# Reading a minibinder interface, substitution by substitution

The target is a TIR domain-containing protein from Pseudomonas: MRNPARQPYLPGMATKEFIEQISAVFIFTVNYSPVLEVRMRNGDVFEEAGSWDHVSTVHKDLLRCSSLVLILPRTRLAVNPADIESLTLELAGGLPVLVVAMAADARYRVRADYEPEGAKGVYHSMGALLEALQ

The starting binder has 81 residues: SRRRLRALLREYYRALRRAVRRGDEREVDRVLRRYSSRARREFGSRLWLIGLMAMILLYYALKDDPDFDDEDAEEILEEID

In silico complex, binder last:
């Protein structure tokens, strides 16, 4: 009899429950090697290191299986819209900064890059949030 | 409502224009904080986000174009959806 596998990262029987509890994911580097960070709504943090191909694949899979919304493409920062407590604007270094406050006191500061020939950065990310909120 | 959002954005635009034209970055920061917080309090999530996007667009329009005027601002506000 085959038992449904429960995996440490994406548990088989509780996969939907685990995914729904993700607050944010992003990729950063340590000595030029990528690390995927997964922050849970309860404050727990999981990290997975590997090749860029591996880390990027896990990141894409998490986004595909979730309601996470990419808000900063350069670091692959994606957040759970249900966990957002506030969005506000500030000025830093002459540029608008979107401050994304999450339920567990995490705050993400996303600097706007706005090219003259089109909108990029936080403006495009806010469009993605708008689509996710329906 | 969209009418209330446009009214808030007009108030924002006038305050922002004064601050940008003076080169007063502290006042620009105060305007951004004040009106983004008001938009959150006064509107549901969809209109709130539309308002924030408009605030960013109006900032760059004012900062990057010295000929940007009130008629240009109204065109942006009328296209909000």

Binder helix 2 lies along the target's strand residues T88 to L91, hydrogen-bonding to their backbone. Helix 3 covers a largely hydrophobic surface formed by target L87, L89 and P96 and the helical residues Y123, M126, L129 and L130. Throughout, residues numbered below 80 are the binder's and the rest are the target's.

All structures and outcomes here come from a computational model and, though plausible, are untested by experiment. Each step modifies the reference, the best design so far.

## Step 1

D29 hydrogen-bonds to target L91, R46 touches L130, W48 covers S86 and L87, and M53 meets Y123 and M126. What follows from D29->W, R46->F, W48->L and M53->D?

Prediction: Computed affinity is far lower, and the model cannot place the binder reliably. Burying aspartate's charge at 53 is one plausible cause among the four substitutions.

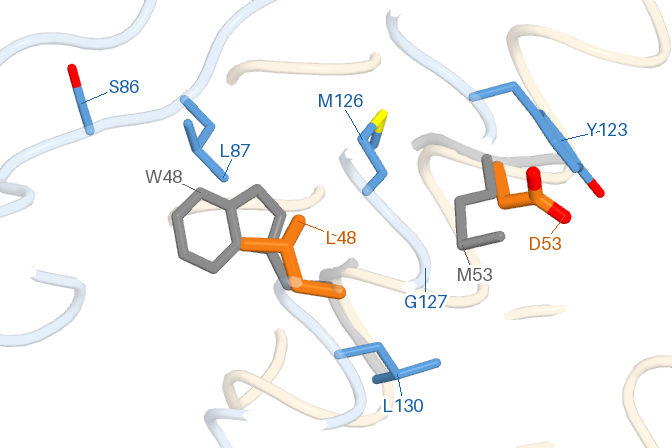
M53->D and W48->L are overlaid on the reference pose near target L87, Y123 and M126, with old side chains gray, new ones orange and target residues blue. The close-ups each come from a single predicted structure, whose polar contacts are dashed; the text counts only contacts that most of the models share.

## Step 2

L32 rests on target L89, E90 and L91, and M53 on Y123 and M126. Y59 touches L91 and P96 and hydrogen-bonds to G94. How do L32->R, M53->V and Y59->T fare?

Prediction: They are predicted to diminish binding. The binder shifts, setting V53 against M126, L129 and L130, while R32 only grazes the strand and T59 has no lasting partner. New bonds to L133 and Q134 apparently cannot replace the lost hold around L91.

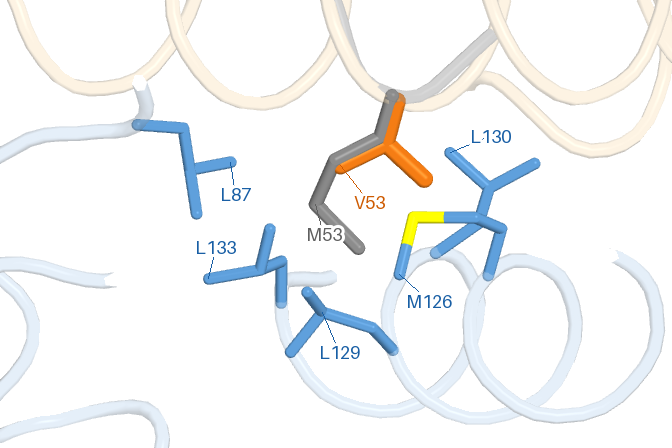
M53->V is shown near target M126, L129 and L130, with the old binder overlaid on the new pose.

## Step 3

S37 only brushes target T88, as S45 does L133, while L49 contacts L87, L129, L130 and L133. What do S37->R, S45->R and L49->I do?

Prediction: They are predicted to boost binding, and this becomes the reference. R45 lies against L133 and hydrogen-bonds to the backbone of P81 and I84. R37 stays peripheral, and I49 loses L129. Arginine's reach at 45 may explain the gain, though it is not tested alone.

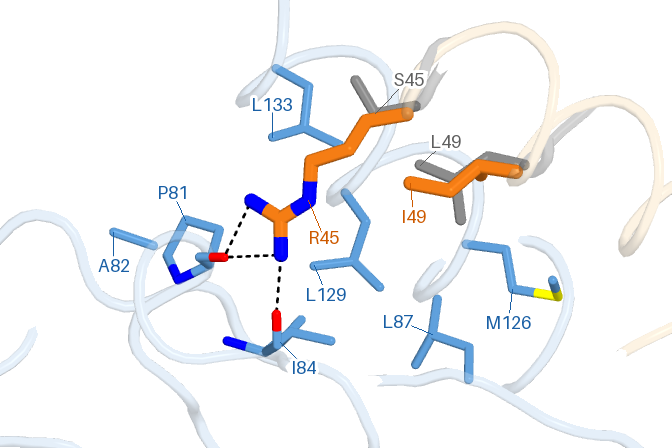
L49->I and S45->R appear with target P81, I84, L87 and L133.

## Step 4

L52 sits among target L87, L89 and M126, and M55 also touches L89. What is the effect of L52->H and M55->A?

Prediction: The pair is predicted to be severely damaging, leaving no dependable binding mode. Polar histidine probably suits this oily patch poorly, while alanine offers L89 less surface.

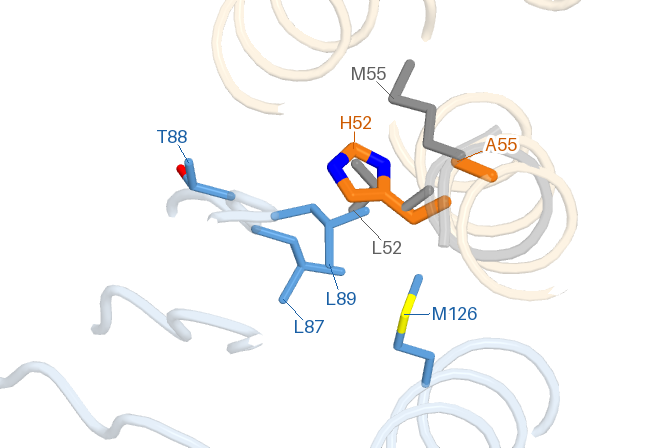
L52->H and M55->A are drawn beside target L87, L89 and M126.

## Step 5

R40 bonds to the backbone of target E85 and touches S86, while I49 meets L87, L130 and L133. How do R40->K and I49->A compare?

Prediction: Modelled affinity falls steeply, and the binder's placement becomes uncertain. Alanine likely leaves a gap among the leucines, and lysine may not reproduce arginine's hydrogen bond.

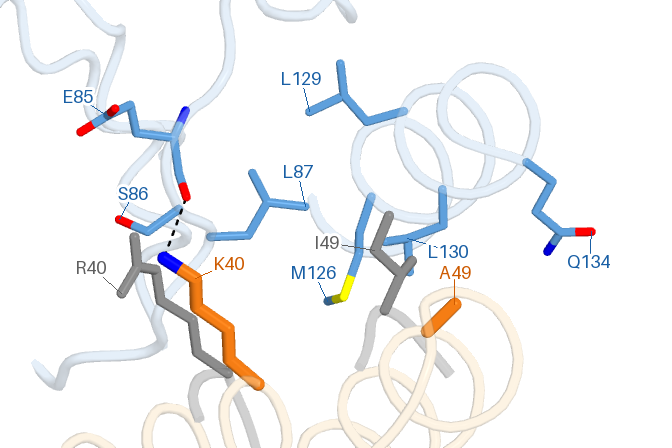
I49->A and R40->K are shown with target E85, S86, L87 and L130.

## Step 6

L32 lies over target L89, E90 and L91, and I49 over L87, L130 and L133. What happens with L32->M and I49->L?

Prediction: Expected affinity is much lower. M32 adds P96 and L49 regains L129, while binder L52 loses L89. Methionine may disturb neighbouring packing, but these contacts do not explain so large a drop.

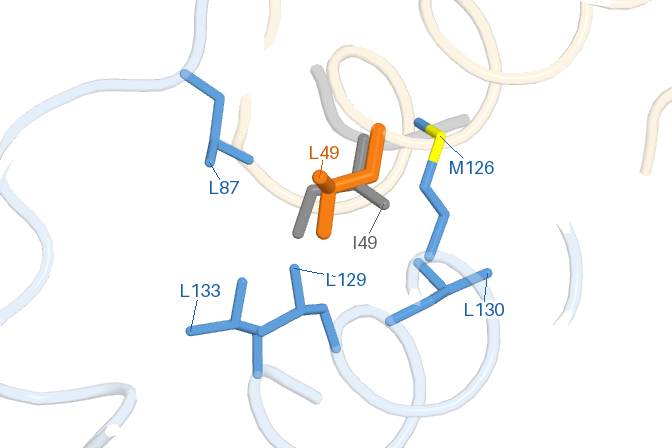
I49->L is shown among target L87, L129, L130 and L133.

## Step 7

E25 touches target L91, and R40 engages E85 and S86. I49 meets L87, L130 and L133, while I56 meets L89, Y123 and M126. What comes of E25->D, R40->W, I49->L and I56->F?

Prediction: The set is predicted to be advantageous and is carried forward. D25 keeps L91, W40 lies on E85 and S86, and L49 contacts L87, M126, L129 and L130. F56 gives up L89 but spans P96, A119, V122, Y123 and M126. Its ring plausibly fills the space between strand and helix better, although any of the four may contribute.

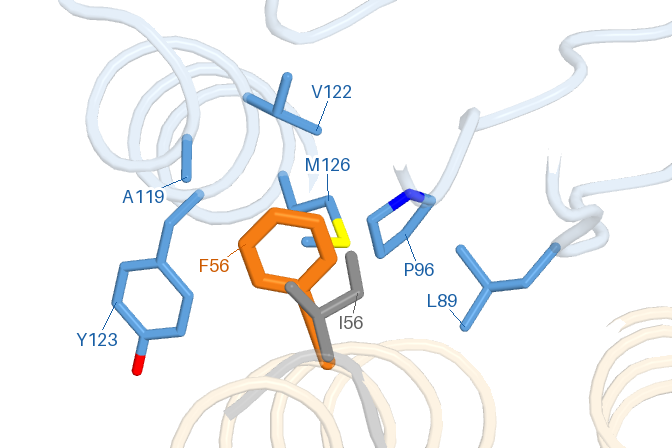
I56->F appears with target P96, A119, V122, Y123 and M126.

## Step 8

D29 bonds to target L91, L52 touches L87 and L89, and M53 spans Y123, M126, G127 and L130. How does the design respond to D29->T, L52->F and M53->L?

Prediction: Binding is predicted to diminish sharply, with no convincing complex. A ring at 52 may crowd the strand, and threonine may forfeit the L91 bond.

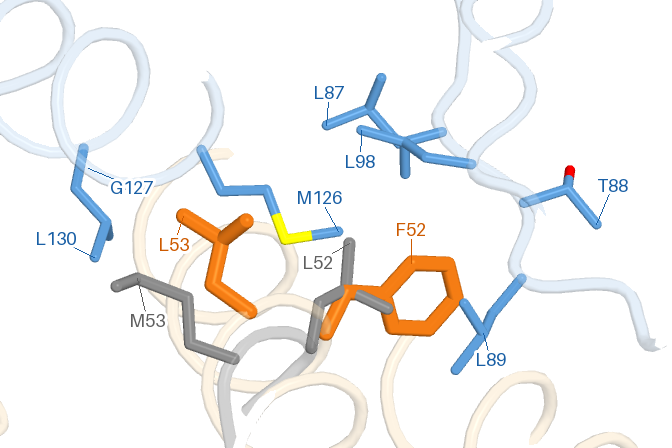
L52->F and M53->L are drawn near target L87, L89, M126 and L130.

## Step 9

L32 covers target L89 to L91, while M53, F56 and L57 cluster around Y123. What results from L32->N, M53->W, F56->T and L57->M?

Prediction: Computed affinity is far lower, and no reliable arrangement emerges. Polar residues at 32 and 56 probably sacrifice hydrophobic packing, and tryptophan may be too bulky at 53.

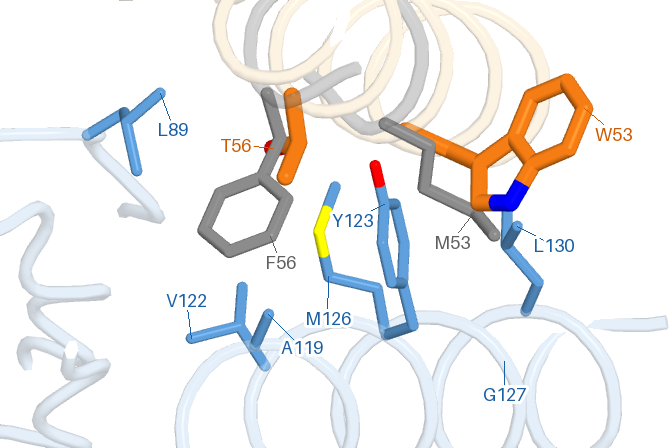
F56->T and M53->W are shown against target A119, V122, Y123 and M126.

## Step 10

D25 touches target L91, D29 and S36 bond to the backbone of L91 and L89 respectively, and W48 covers S86 and L87. What do D25->E, D29->S, S36->T and W48->F change?

Prediction: They are predicted to be highly damaging. F48 retains L87, but E25, S29 and T36 merely skim the target, and binder R33 loses its L89 bond. Even modest changes in length and branching seem able to unseat helix 2.

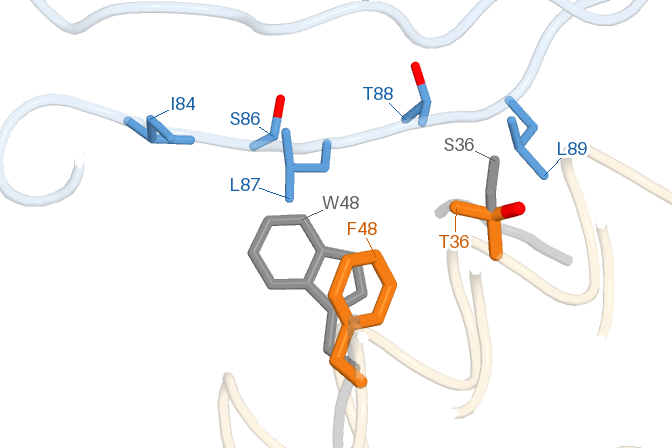
S36->T and W48->F appear along target S86, L87, T88 and L89.

## Step 11

D29 hydrogen-bonds to target L91, and L52 nestles against L87 and L89. What about D29->L and L52->Y?

Prediction: Expected affinity drops greatly, and the binder finds no clear placement. Leucine's side chain cannot hydrogen-bond, and tyrosine may force bulk and a hydroxyl into a tight nonpolar space.

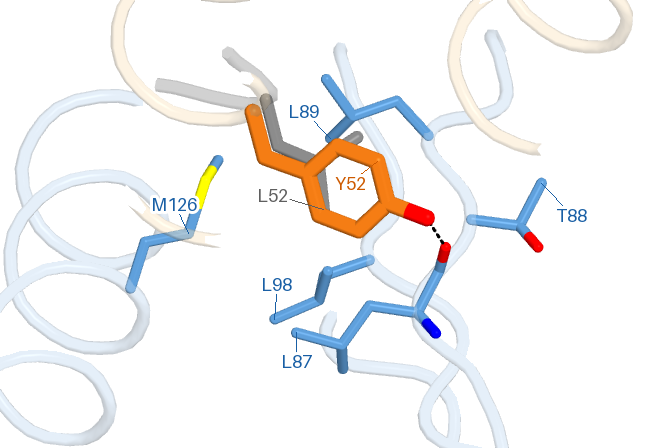
L52->Y is drawn with target L87, L89, L98 and M126.

## Step 12

R33 forms a salt bridge with target E90 and a backbone bond with L89. R45 bonds to P81 and I84, and R46 touches L130 and Q134. How do R33->Q, R45->K and R46->P fare?

Prediction: They are predicted to be tolerated, with about equal affinity, so the reference stays. Q33 loses the salt bridge but keeps the backbone bond and E90 contact. K45 retains only L133, and P46 keeps both partners. The lost polar links appear dispensable here, perhaps because water competes for them.

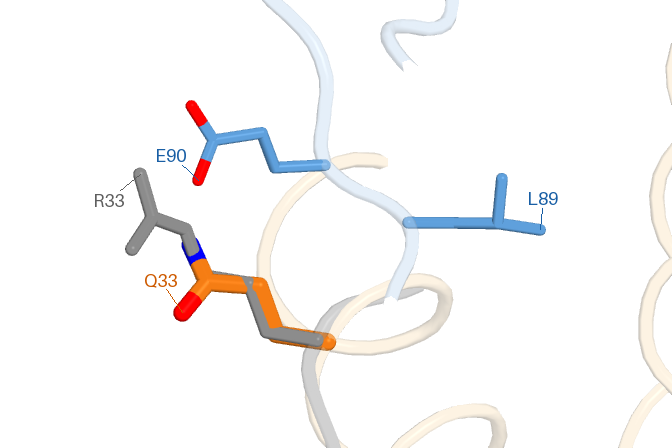
R33->Q is shown beside target L89 and E90.

## Step 13

W48 lies on target S86 and L87, and I50 touches L130. What follows from W48->A and I50->Q?

Prediction: Modelled affinity is higher, and both substitutions enter the reference. A48 makes no persistent contact, while Q50 keeps L130. Binder W40 gains a bond to the E85 backbone, and L52 reaches T88. Removing the large ring may let these residues settle against the strand, though Q50 could also matter.

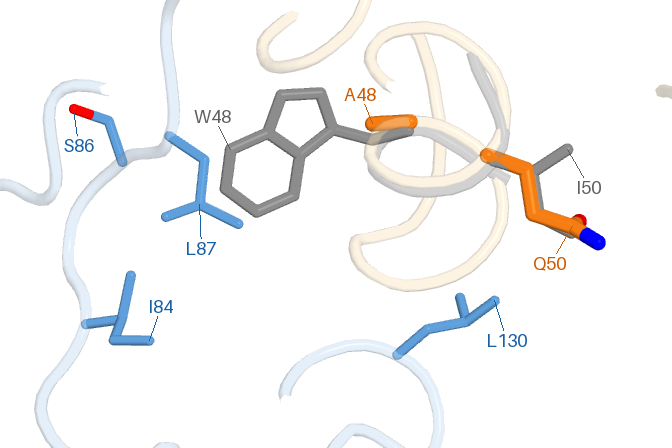
W48->A and I50->Q appear with target S86, L87 and L130.

## Step 14

D25 touches target L91, R45 bonds to P81 and touches L133, and Y59 bonds to G94 beside L91 and P96. What is the effect of D25->T, R45->V and Y59->F?

Prediction: They are predicted to diminish binding greatly, leaving the complex ill-defined. Neither valine nor phenylalanine can supply the former side-chain hydrogen bonds, which may account for the loss.

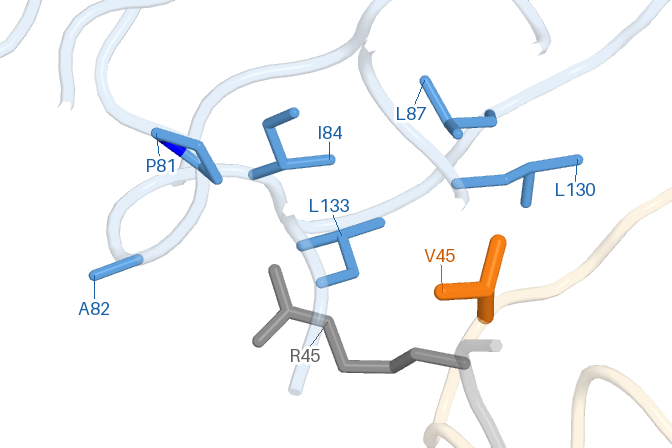
R45->V is drawn near target P81, I84 and L133.

## Step 15

R33 engages target L89 and E90, and M53 spans Y123, M126, G127 and L130. Y59 bonds to G94, which K63 brushes. What happens with R33->E, M53->V, Y59->R and K63->R?

Prediction: The combination is predicted to be very damaging. V53 keeps only Y123 and M126, and the other three make glancing contacts. Repulsion between E33 and target E90 may compound the lost packing.

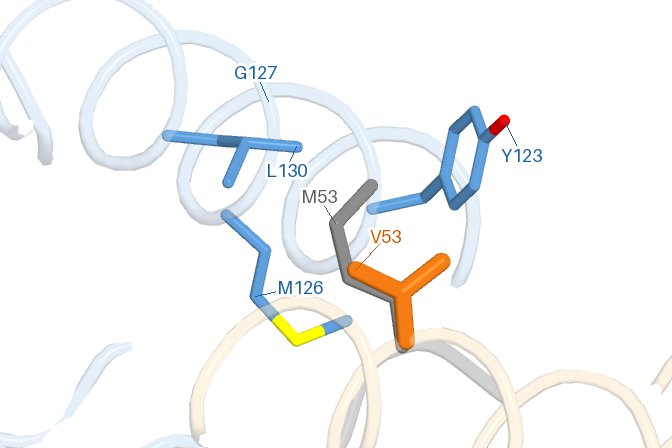
M53->V is shown with target Y123, M126, G127 and L130.

## Step 16

L32 contacts target L89, E90 and L91, while M53 contacts Y123, M126, G127 and L130. How do L32->A and M53->F compare?

Prediction: Computed affinity is much lower. A32 loses E90, F53 loses L130, and binder L52 and M55 both leave L89, although D29 gains a bond to A92. Shrinking one side chain while enlarging the other may tilt the binder.

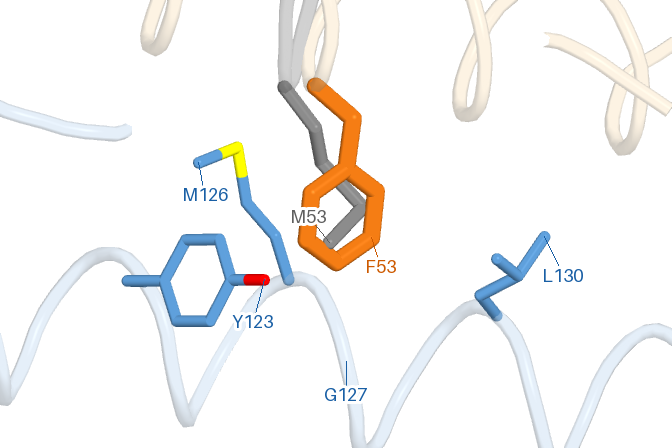
M53->F appears against target Y123, M126, G127 and L130.

## What this target wants from a binder

The best design comes from step 13 and also builds on steps 3 and 7. It carries E25->D, S37->R, R40->W, S45->R, W48->A, I50->Q and I56->F, with position 49 back at leucine. Its predicted affinity is far higher than the starting binder's.

Its sequence is: SRRRLRALLREYYRALRRAVRRGDDREVDRVLRRYSRRAWREFGRRLALQGLMAMFLLYYALKDDPDFDDEDAEEILEEID

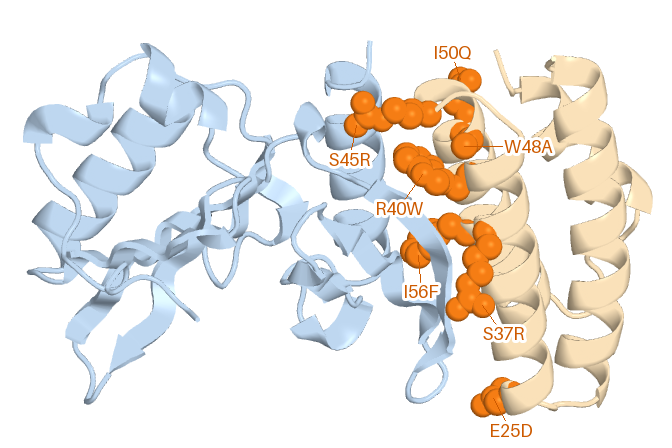
The whole complex shows the target in pale blue and the binder in pale orange, with side chains that differ from the start as orange spheres.

Because substitutions always come in groups, preferences at single positions are inferences. The predictions favor a closely fitted hydrophobic core: leucines at binder positions 32, 49 and 52 over the target's leucines, M55 beside L89, flexible methionine at 53 along the target helix, and phenylalanine at 56 between P96 and Y123.

Around that core, they favor hydrogen bonds to the target backbone from binder D29, S36, W40, Y59 and the main chain of residue 33. A long basic side chain suits position 45, and a small one at 48 works alongside W40 and Q50. Positions 33 and 46 allow some variety.

The predictions disfavor variants that put polar or very small residues in the core, aromatic rings at 52 or 53, or an acid at 33 facing target E90, as well as those that give up the hydrogen bonds from binder positions 29, 36 and 59.